The target is the sporulation-specific cell division protein SsgB: MNTTVSCELHLRLVVSSESSLPVPAGLRYDTADPYAVHATFHTGAEETVEWVFARDLLAEGLHRPTGTGDVRVWPSRSHGQGVVCIALSSPEGEALLEAPARALESFLKRTDAAVPPGTEHRHFDLDQELSHILAES

The starting binder is an antibody Fv: VH: QVQLVQSGAEVKKPGASVKVSCKASGYSFKYDYINWVRQATGQGLEWMGWIFPGDGETGYAQKFQGRVTMTRNTSISTAYMELSSLRSEDTAVYYCARLTPSLFGKYRLYWGQGTTVTVSS VL: QSVLTQPPSVSAAPGQKVTISCSGSSSNIGRFSVSWYQQLPGTAPKLLIYDNNKRPSGIPDRFSGSKSGTSATLGITGLQTGDEADYYCGTLDPSGNVRLVFGGGTKLTVL

Folding the sequences together gives this model.
């Protein structure tokens, strides 16, 4: 069974020590791709930007600094509110995002309910699994 | 398709106020800044301020602080700019513009068609 | 005056090439992409270049843009009399609140 967990978030793109810009984003988790969280950043009707995060990277980042390569995640505070900082690197440059910690945590708890951590390997494409089962005598 | 449709031309006397509307369509209105920019005849583009429709927060250029008020009505996806104590120097075309930021320093800017405001006695 | 500096005017003959410069700072042009606008006499500004060097649909490839460090350049080749216009660069500036900033404009005359 394939289900999708999603939410809309208001991220903040940090542009200086004093200012940030809102970046609307959607998070999506499909049980058929159980290790990944897809984030879509909206830039208007013409374009969207998509990043894929390991679910366990985001979950660890709620509590302690984590990440390698082009994604780093760590907990922090902004204006008295708990946030999760997400640093992204690409050939186009660097970006520092702040996500509301409670909203990200709530989303991840919903994904955990759909596919408990450690059971991800059991959530393969059902048609592929059925084909394997039917091929056994 | 993103569209910003502004109210029609206005003729005002000195000392009056004007309120220009900007109706947005084709996107989620409350998530992107609406900026107001004006241009007097033969002059350059002059940024006046912005409003974030989600919470109504505003930032005004110092020149207009105290005379400009930017508001919105999210239920009809409309932003407003009101300029008070009008002078002849306020005669200009007033534009609203949607700012959609993205990652890595990119952004998109979508302009309304402009509203001519004439201040004359 | 303007946060971004442009030459006040440029001129060239039909068929020639011109460039228009736009100088800013590390906090604006150095951090955010640059847009260019064409304003024909008596009309609203029209987007000509976005994201430093990209053209919207309908803009011919004789219009080009580039950015290096804290400066940007608009290039126009094959000049036509219809290109006579004011040209503005624009970007974001995070000084205080994030705001739109524009150059003072460059008047192009095609002789």
């Amino acid at each position: 069974m394939n289900t999708t967990v999603s939410c809309e978030l208001h991220l903040r793109l940090v542009v200086s020590s004093e200012s940030s810009l809102p970046v609307p984003a959607g998070l999506r988790y499909d049980t058929a791709d159980p290790y990944a969280v897809h984030a879509t950043f909206h830039t208007g009707a013409e374009e969207t930007v998509e990043w894929v995060f390991a679910r366990d990277l985001l979950a660890e980042g709620l509590h302690r600094p984590t990440g390698t390569g082009d994604v780093r995640v760590w907990p922090s505070r902004s204006h008295g509110q708990g946030v999760v900082c997400i640093a992204l690197s690409s050939p186009e440059g660097e970006a520092l995002l702040e996500a509301p910690a409670r909203a990200l945590e709530s989303f991840l708890k919903r994904t955990d309910a759909a596919v408990p951590p450690g059971t991800e390997h059991r959530h393969f494409d059902l048609d592929q699994e059925l084909s394997h089962i039917l091929a056994e005598s | 398709q993103v569209q910003l449709v502004q109210s029609g031309a206005e003729v005002k006397k000195p000392g009056a106020s004007v309120k220009v509307s900007c109706k947005a369509s084709g996107y989620s209105f409350k998530y992107d800044y609406i900026n107001w920019v004006r241009q007097a005849t033969g002059q350059g583009l002059e940024w006046m301020g912005w409003i974030f429709p989600g919470d109504g927060e505003t930032g005004y250029a110092q020149k207009f602080q105290g005379r400009v008020t930017m508001t919105r009505n999210t239920s009809i996806s409309t932003a407003y700019m009101e300029l008070s104590s009008l002078r002849s120097e306020d005669t200009a075309v007033y534009y609203c513009a949607r700012l959609t930021p993205s990652l890595f320093g990119k952004y998109r800017l979508y302009w309304g068609q402009g509203t001519t405001v004439t201040v004359s006695s | 005056q303007s946060v971004l500096t442009q030459p006040p005017s440029v001129s060239a003959a039909p068929g020639q090439k011109v460039t228009i410069s736009c100088s800013g700072s590390s906090s604006n042009i150095g951090r955010f992409s640059v847009s260019w606008y064409q304003q024909l006499p008596g009309t609203a500004p029209k987007l000509l270049i976005y994201d430093n060097n990209k053209r919207p649909s309908g803009i011919p490839d004789r219009f080009s843009g580039s950015k290096s460090g804290t400066s940007a350049t608009l290039g126009i080749t094959g000049l036509q009399t219809g290109d006579e216009a004011d040209y503005y660069c624009g970007t974001l500036d995070p000084s205080g609140n994030v705001r739109l900033v524009f150059g003072g404009g460059t008047k192009l005359t095609v002789l």

HC and LC mark the binder's heavy and light chains, each numbered sequentially. All structures and outcomes here are computed, not measured.

The site is mostly beta strand. HC Phe104 lies among target Trp51, Leu88, Ser90 and Glu92 through Ala95, while HC Leu103 meets target Phe41 and Leu97. Other binder residues cover target Val15, Leu21, Pro22 and Pro24, or reach the target loop beginning at Thr43.

## Candidate 1: HC 102 and LC 31

Threonine goes in place of HC Ser102, which rests on target Thr43, and methionine in place of LC Arg31, which lies against target Val15 and hydrogen-bonds to its backbone. After these swaps, the binder is predicted to hold the target far more loosely than the parent sequence, the best design so far.

HC Thr102 meets target Leu21 instead. LC Met31 still touches target Val15, but its side chain cannot donate the hydrogen bond. Either change could be responsible.

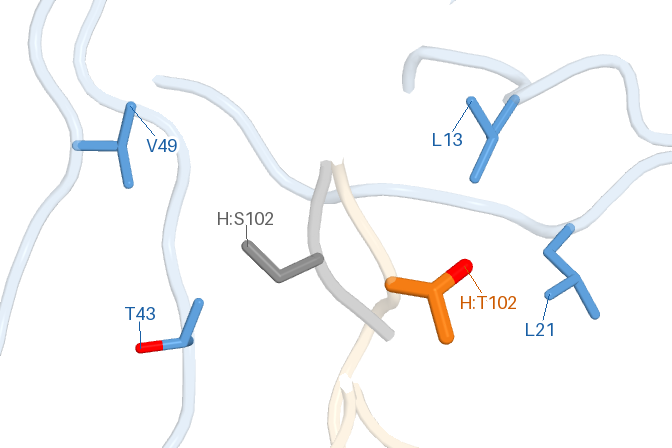
Threonine in place of HC Ser102 near target Leu21 and Thr43, with the old side chain gray, the new one orange and target residues blue. Each close-up shows one of several predicted models, with close polar atoms joined by dashes; the text goes by what most predictions agree on, which may be fewer bonds.

## Candidate 2: HC 102 and LC 94

Threonine in place of HC Ser102, beside target Thr43, now comes with valine in place of LC Pro94, which grazes target Val15, Ser16 and Ser19. The result is likely a poorer binder than the parent sequence.

LC Val94 settles against target Val15 and Ser16, but HC Thr102 again leaves target Thr43. The branched threonine may fit badly, although it is never tested alone.

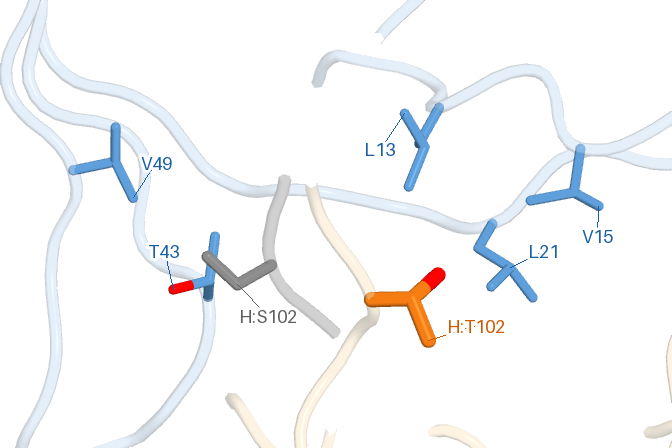
Threonine in place of HC Ser102, with target Leu13, Leu21 and Thr43.

## Candidate 3: HC 106

Histidine goes in place of HC Lys106, which forms a salt bridge with target Glu92. This variant loses predicted affinity.

The histidine scarcely reaches the glutamate, and the binder shifts, losing heavy-chain contacts with target Leu21 and Thr43. Being shorter and mostly uncharged, histidine probably cannot stand in for lysine in this ion pair.

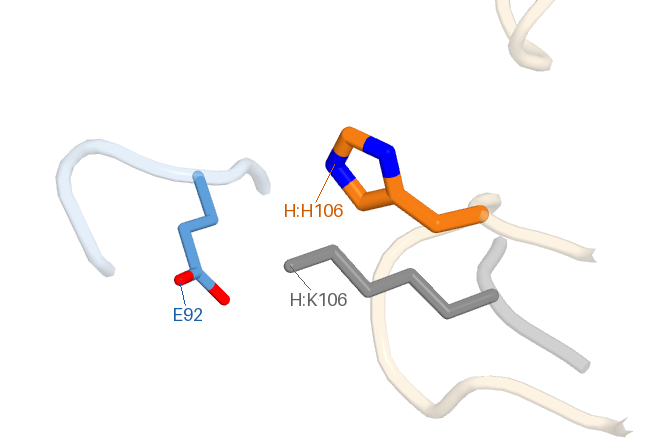
Histidine in place of HC Lys106, with target Glu92.

## Candidate 4: HC 104 and LC 98

Tyrosine goes in place of both HC Phe104, in the pocket by target Trp51 and Leu88, and LC Val98, on target Leu21. The pair is likely a large setback.

HC Tyr104 hydrogen-bonds to target Trp51 but loses Leu88 and Ser90. LC Tyr98 spreads onto target Val15 and Ser19, and the binder moves. The hydroxyl may keep the HC ring from seating in a largely nonpolar pocket, though the added LC bulk could also matter.

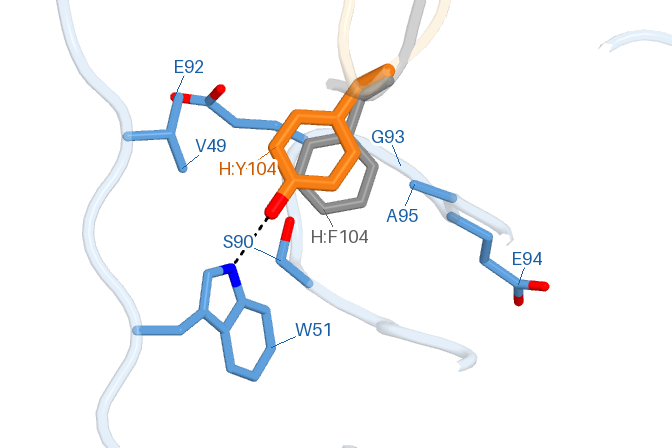
Tyrosine in place of HC Phe104, with target Trp51, Ser90 and Glu92 through Ala95.

## Candidate 5: HC 32 and HC 101

Serine goes in place of HC Asp32, which has no stable target contact, and isoleucine in place of HC Pro101, which rests on target Leu21. Swapping these in is expected to make a far stronger binder, and this becomes the parent sequence.

The binder resettles along the target loop. HC Ser32 and the backbone of HC Tyr31 both hydrogen-bond to the backbone of target Gly44. HC Ile101 keeps target Leu21 and pairs its backbone with that of target Thr43, while HC Arg108 loses a salt bridge to target Glu47. Unlike proline, isoleucine has a backbone NH to donate, and removing aspartate may ease the approach to an acidic loop. Both explanations are plausible, and neither swap can be credited alone.

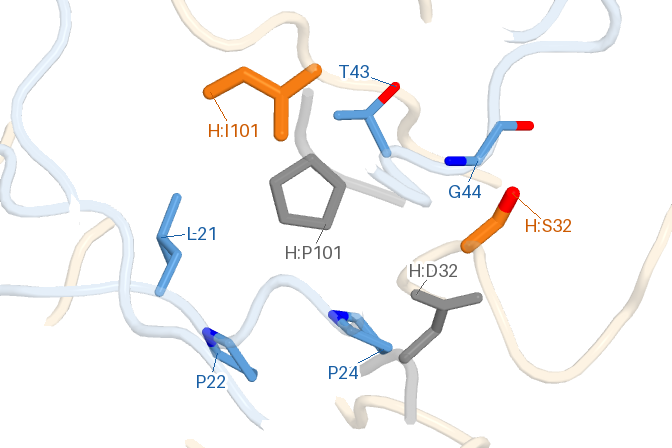
Isoleucine in place of HC Pro101 and serine in place of HC Asp32, with target Leu21, Thr43 and Gly44.

## Candidate 6: HC 103 and HC 104

Valine goes in place of HC Leu103, now against target Phe41 and Thr43, and methionine in place of HC Phe104, in the target's Trp51 pocket. Computed affinity is far lower than for the parent sequence.

No reliable binding arrangement emerges, so new contacts cannot be read. Shortening one hydrophobic side chain and removing its neighbour's ring may leave the pocket underfilled.

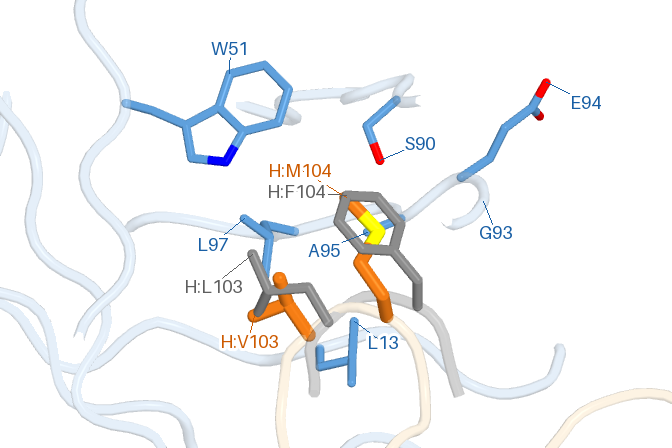
Methionine in place of HC Phe104 and valine in place of HC Leu103, with target Trp51, Ala95 and Leu97.

## Candidate 7: HC 54

Serine goes in place of HC Gly54, which makes no lasting contact. After this swap, the modelled binder holds on about as tightly as the parent sequence, which is retained.

The serine only brushes target Pro24, probably too lightly to matter.

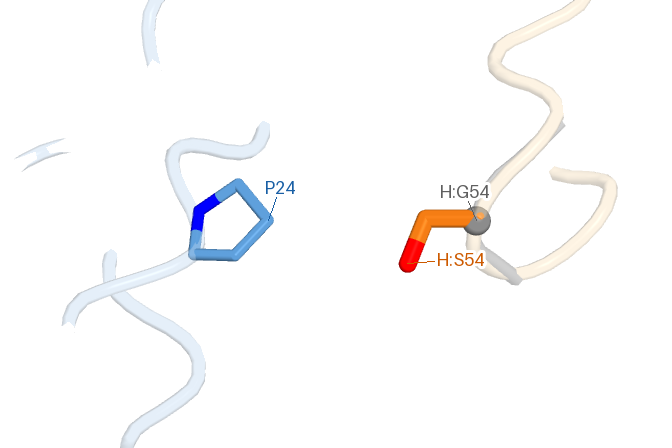
Serine in place of HC Gly54, with target Pro24.

## Candidate 8: HC 98 and HC 103

Asparagine goes in place of HC Arg98, which hydrogen-bonds to the target's Gly44 backbone and forms a salt bridge with its Glu46. Glycine also goes in place of HC Leu103, on target Phe41 and Thr43. This is likely a far poorer binder than the parent sequence.

Its placement on the target is uncertain. Losing a charge, losing hydrophobic bulk and loosening the loop could all contribute.

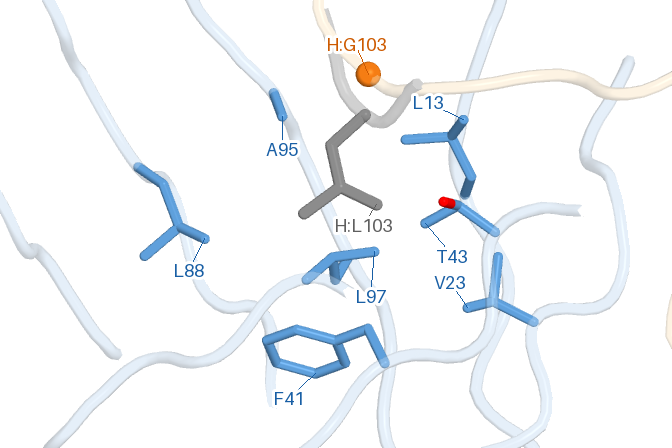
Glycine in place of HC Leu103, with target Phe41, Thr43 and Leu97.

## Candidate 9: HC 100

Arginine goes in place of HC Thr100, which lies against target Gly44 and Ala45. The variant is predicted to lose affinity.

Arginine keeps both contacts and adds a salt bridge to target Glu46, but HC Ile101 comes off target Leu21. The new ion pair apparently does not repay the disturbed packing next door.

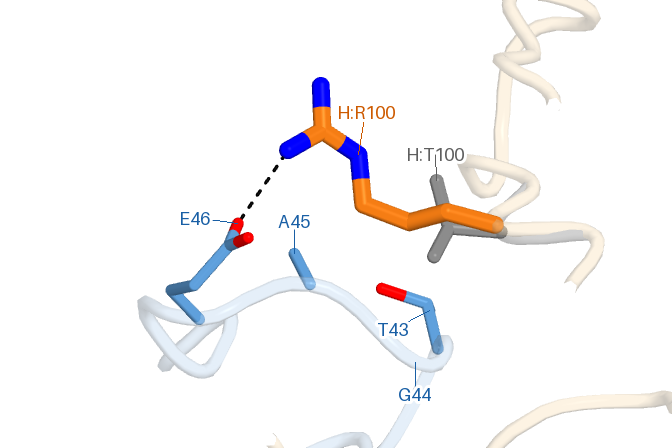
Arginine in place of HC Thr100, with target Gly44, Ala45 and Glu46.

## Candidate 10: HC 31 and HC 32

Lysine goes in place of HC Tyr31, which covers target Pro24 and His42, and tyrosine in place of HC Ser32. Both old residues hydrogen-bond to the target's Gly44 backbone. The combination is likely a major setback.

HC Lys31 only skims its partners, and HC Tyr32 presses against target Gly44. Both hydrogen bonds disappear, as do the links from HC Arg98 to target Gly44 and Glu46. A large ring at HC 32 may crowd the loop, compounding the lost packing at HC 31.

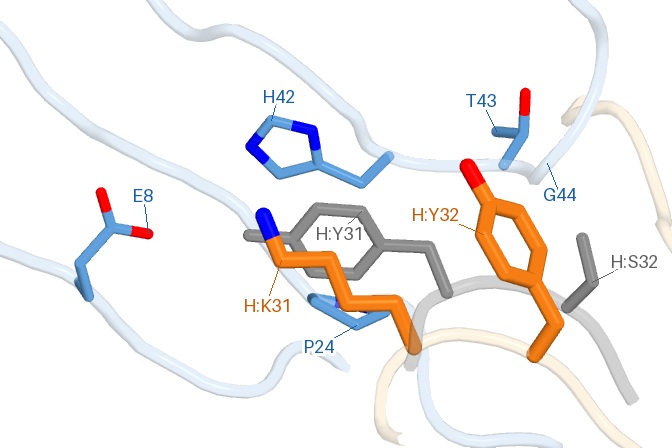
Lysine in place of HC Tyr31 and tyrosine in place of HC Ser32, with target Pro24, His42 and Gly44.

## Candidate 11: HC 52

Isoleucine goes in place of HC Phe52, which spans target Pro22 and Pro24. Swapping it in is expected to leave a weaker binder.

Isoleucine reaches only target Pro22, and HC Tyr31 loses its backbone bond to target Gly44. Aromatic faces stack well on proline rings, so shape probably matters here beyond hydrophobicity.

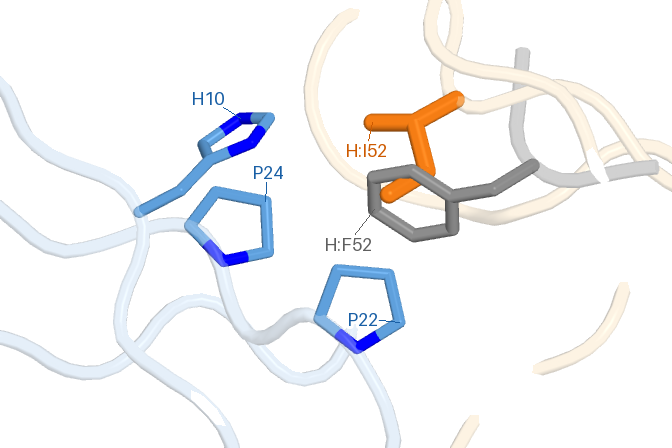
Isoleucine in place of HC Phe52, with target Pro22 and Pro24.

## Candidate 12: HC 31 and LC 31

Arginine goes in place of HC Tyr31, the partner of target Pro24, His42 and Gly44, and phenylalanine in place of LC Arg31, on target Val15. Predicted affinity is lower than for the parent sequence.

HC Arg31 hydrogen-bonds to target His42 but gives up Pro24 and Gly44. LC Phe31 touches target Leu13 and Val15 without the earlier backbone bond. HC Tyr33 and HC Phe52 also leave target Pro22, suggesting that lost aromatic packing outweighs the gains.

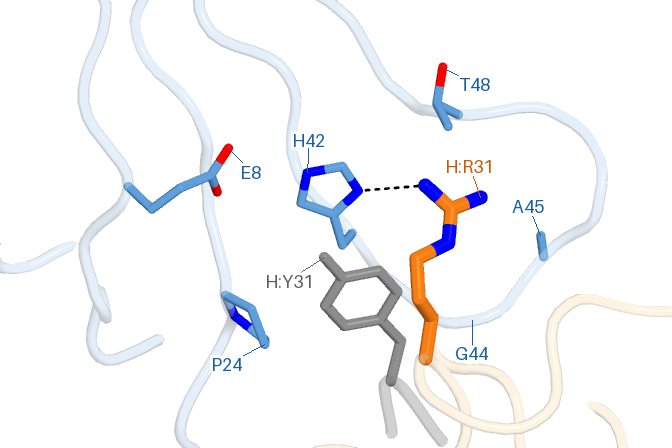
Arginine in place of HC Tyr31, with target Pro24, His42 and Gly44.

## Candidate 13: HC 31 and HC 103

Aspartate goes in place of HC Tyr31, on target Pro24 and His42, and tyrosine in place of HC Leu103, on target Phe41 and Thr43. After these swaps, the binder is predicted to hold on far more loosely than the parent sequence.

The complex is too uncertain to assign contacts. Aspartate may be unwelcome near the acidic loop, and tyrosine may overfill the leucine's space.

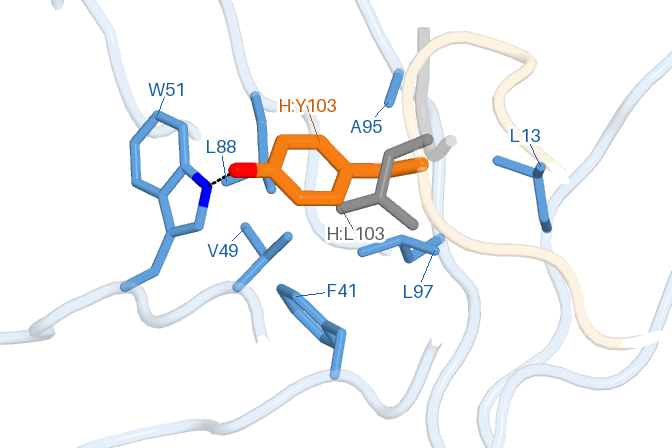
Tyrosine in place of HC Leu103, with target Phe41, Trp51 and Leu97.

## Candidate 14: HC 33

Phenylalanine goes in place of HC Tyr33, which sits on target Leu21 and Pro22. This is likely a better binder, and it becomes the parent sequence.

The ring keeps both contacts and HC Trp50 joins it on target Leu21, although LC Gly96 loses a hydrogen bond to target Ser19. Removing the hydroxyl probably lets this nonpolar cluster close more snugly.

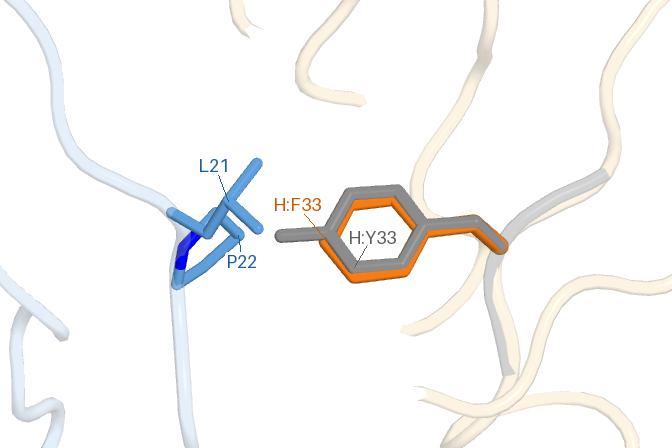
Phenylalanine in place of HC Tyr33, with target Leu21 and Pro22.

## Candidate 15: HC 100

Valine goes in place of HC Thr100, against target Gly44 and Ala45. The swap is likely a wash and is not kept.

Valine has nearly the same shape and makes the same contacts, suggesting that the hydroxyl matters little. HC Ile101 loses its backbone bond to target Thr43, and the contacts do not explain why this carries no evident cost.

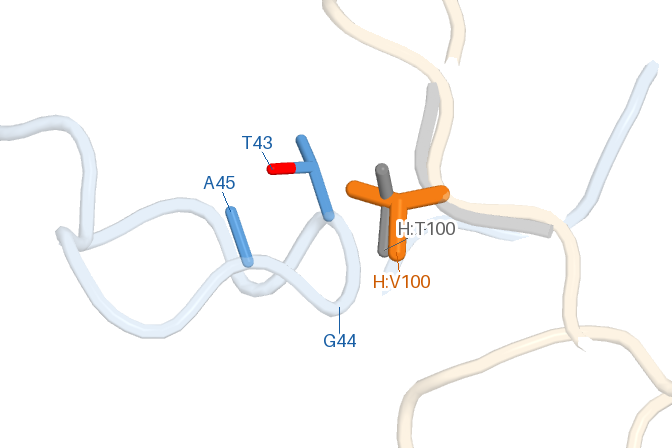
Valine in place of HC Thr100, with target Thr43, Gly44 and Ala45.

## What SsgB wants from a binder

The best design is candidate 14, predicted with a confident interface to bind far better than the start: VH: QVQLVQSGAEVKKPGASVKVSCKASGYSFKYSFINWVRQATGQGLEWMGWIFPGDGETGYAQKFQGRVTMTRNTSISTAYMELSSLRSEDTAVYYCARLTISLFGKYRLYWGQGTTVTVSS VL: QSVLTQPPSVSAAPGQKVTISCSGSSSNIGRFSVSWYQQLPGTAPKLLIYDNNKRPSGIPDRFSGSKSGTSATLGITGLQTGDEADYYCGTLDPSGNVRLVFGGGTKLTVL

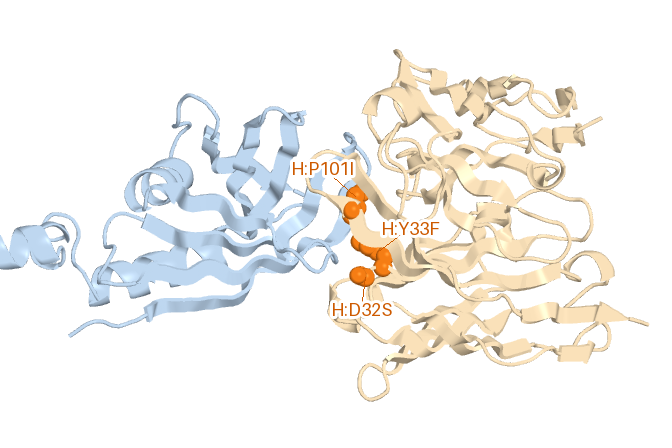
The final complex, with the target pale blue, the binder pale orange and side chains changed from the start as orange spheres.

This design carries serine in place of HC Asp32, phenylalanine in place of HC Tyr33 and isoleucine in place of HC Pro101.

Along target Thr43 and Gly44, the predictions favor hydrogen bonds to the backbone, obtained with a small, neutral HC Ser32 together with HC Ile101 and supported by HC Tyr31 and HC Arg98. Beside them, HC 100 suits compact threonine or valine better than arginine.

Over target Leu21, Pro22 and Pro24, they favor aromatic rings, particularly phenylalanine at HC 33 and HC 52. Around target Phe41 and Trp51, they favor keeping the hydrophobic HC Leu103 and HC Phe104, with the positive HC Lys106 reaching target Glu92. The light chain covers the target's Val15 region. The case for keeping HC 31, 98, 103 and 104 and the LC residues is less direct, since each changes only alongside another swap.

The predictions argue against stripping rings from the target's prolines, resizing the pocket residues, or adding a salt bridge or hydrogen bond at the expense of existing packing.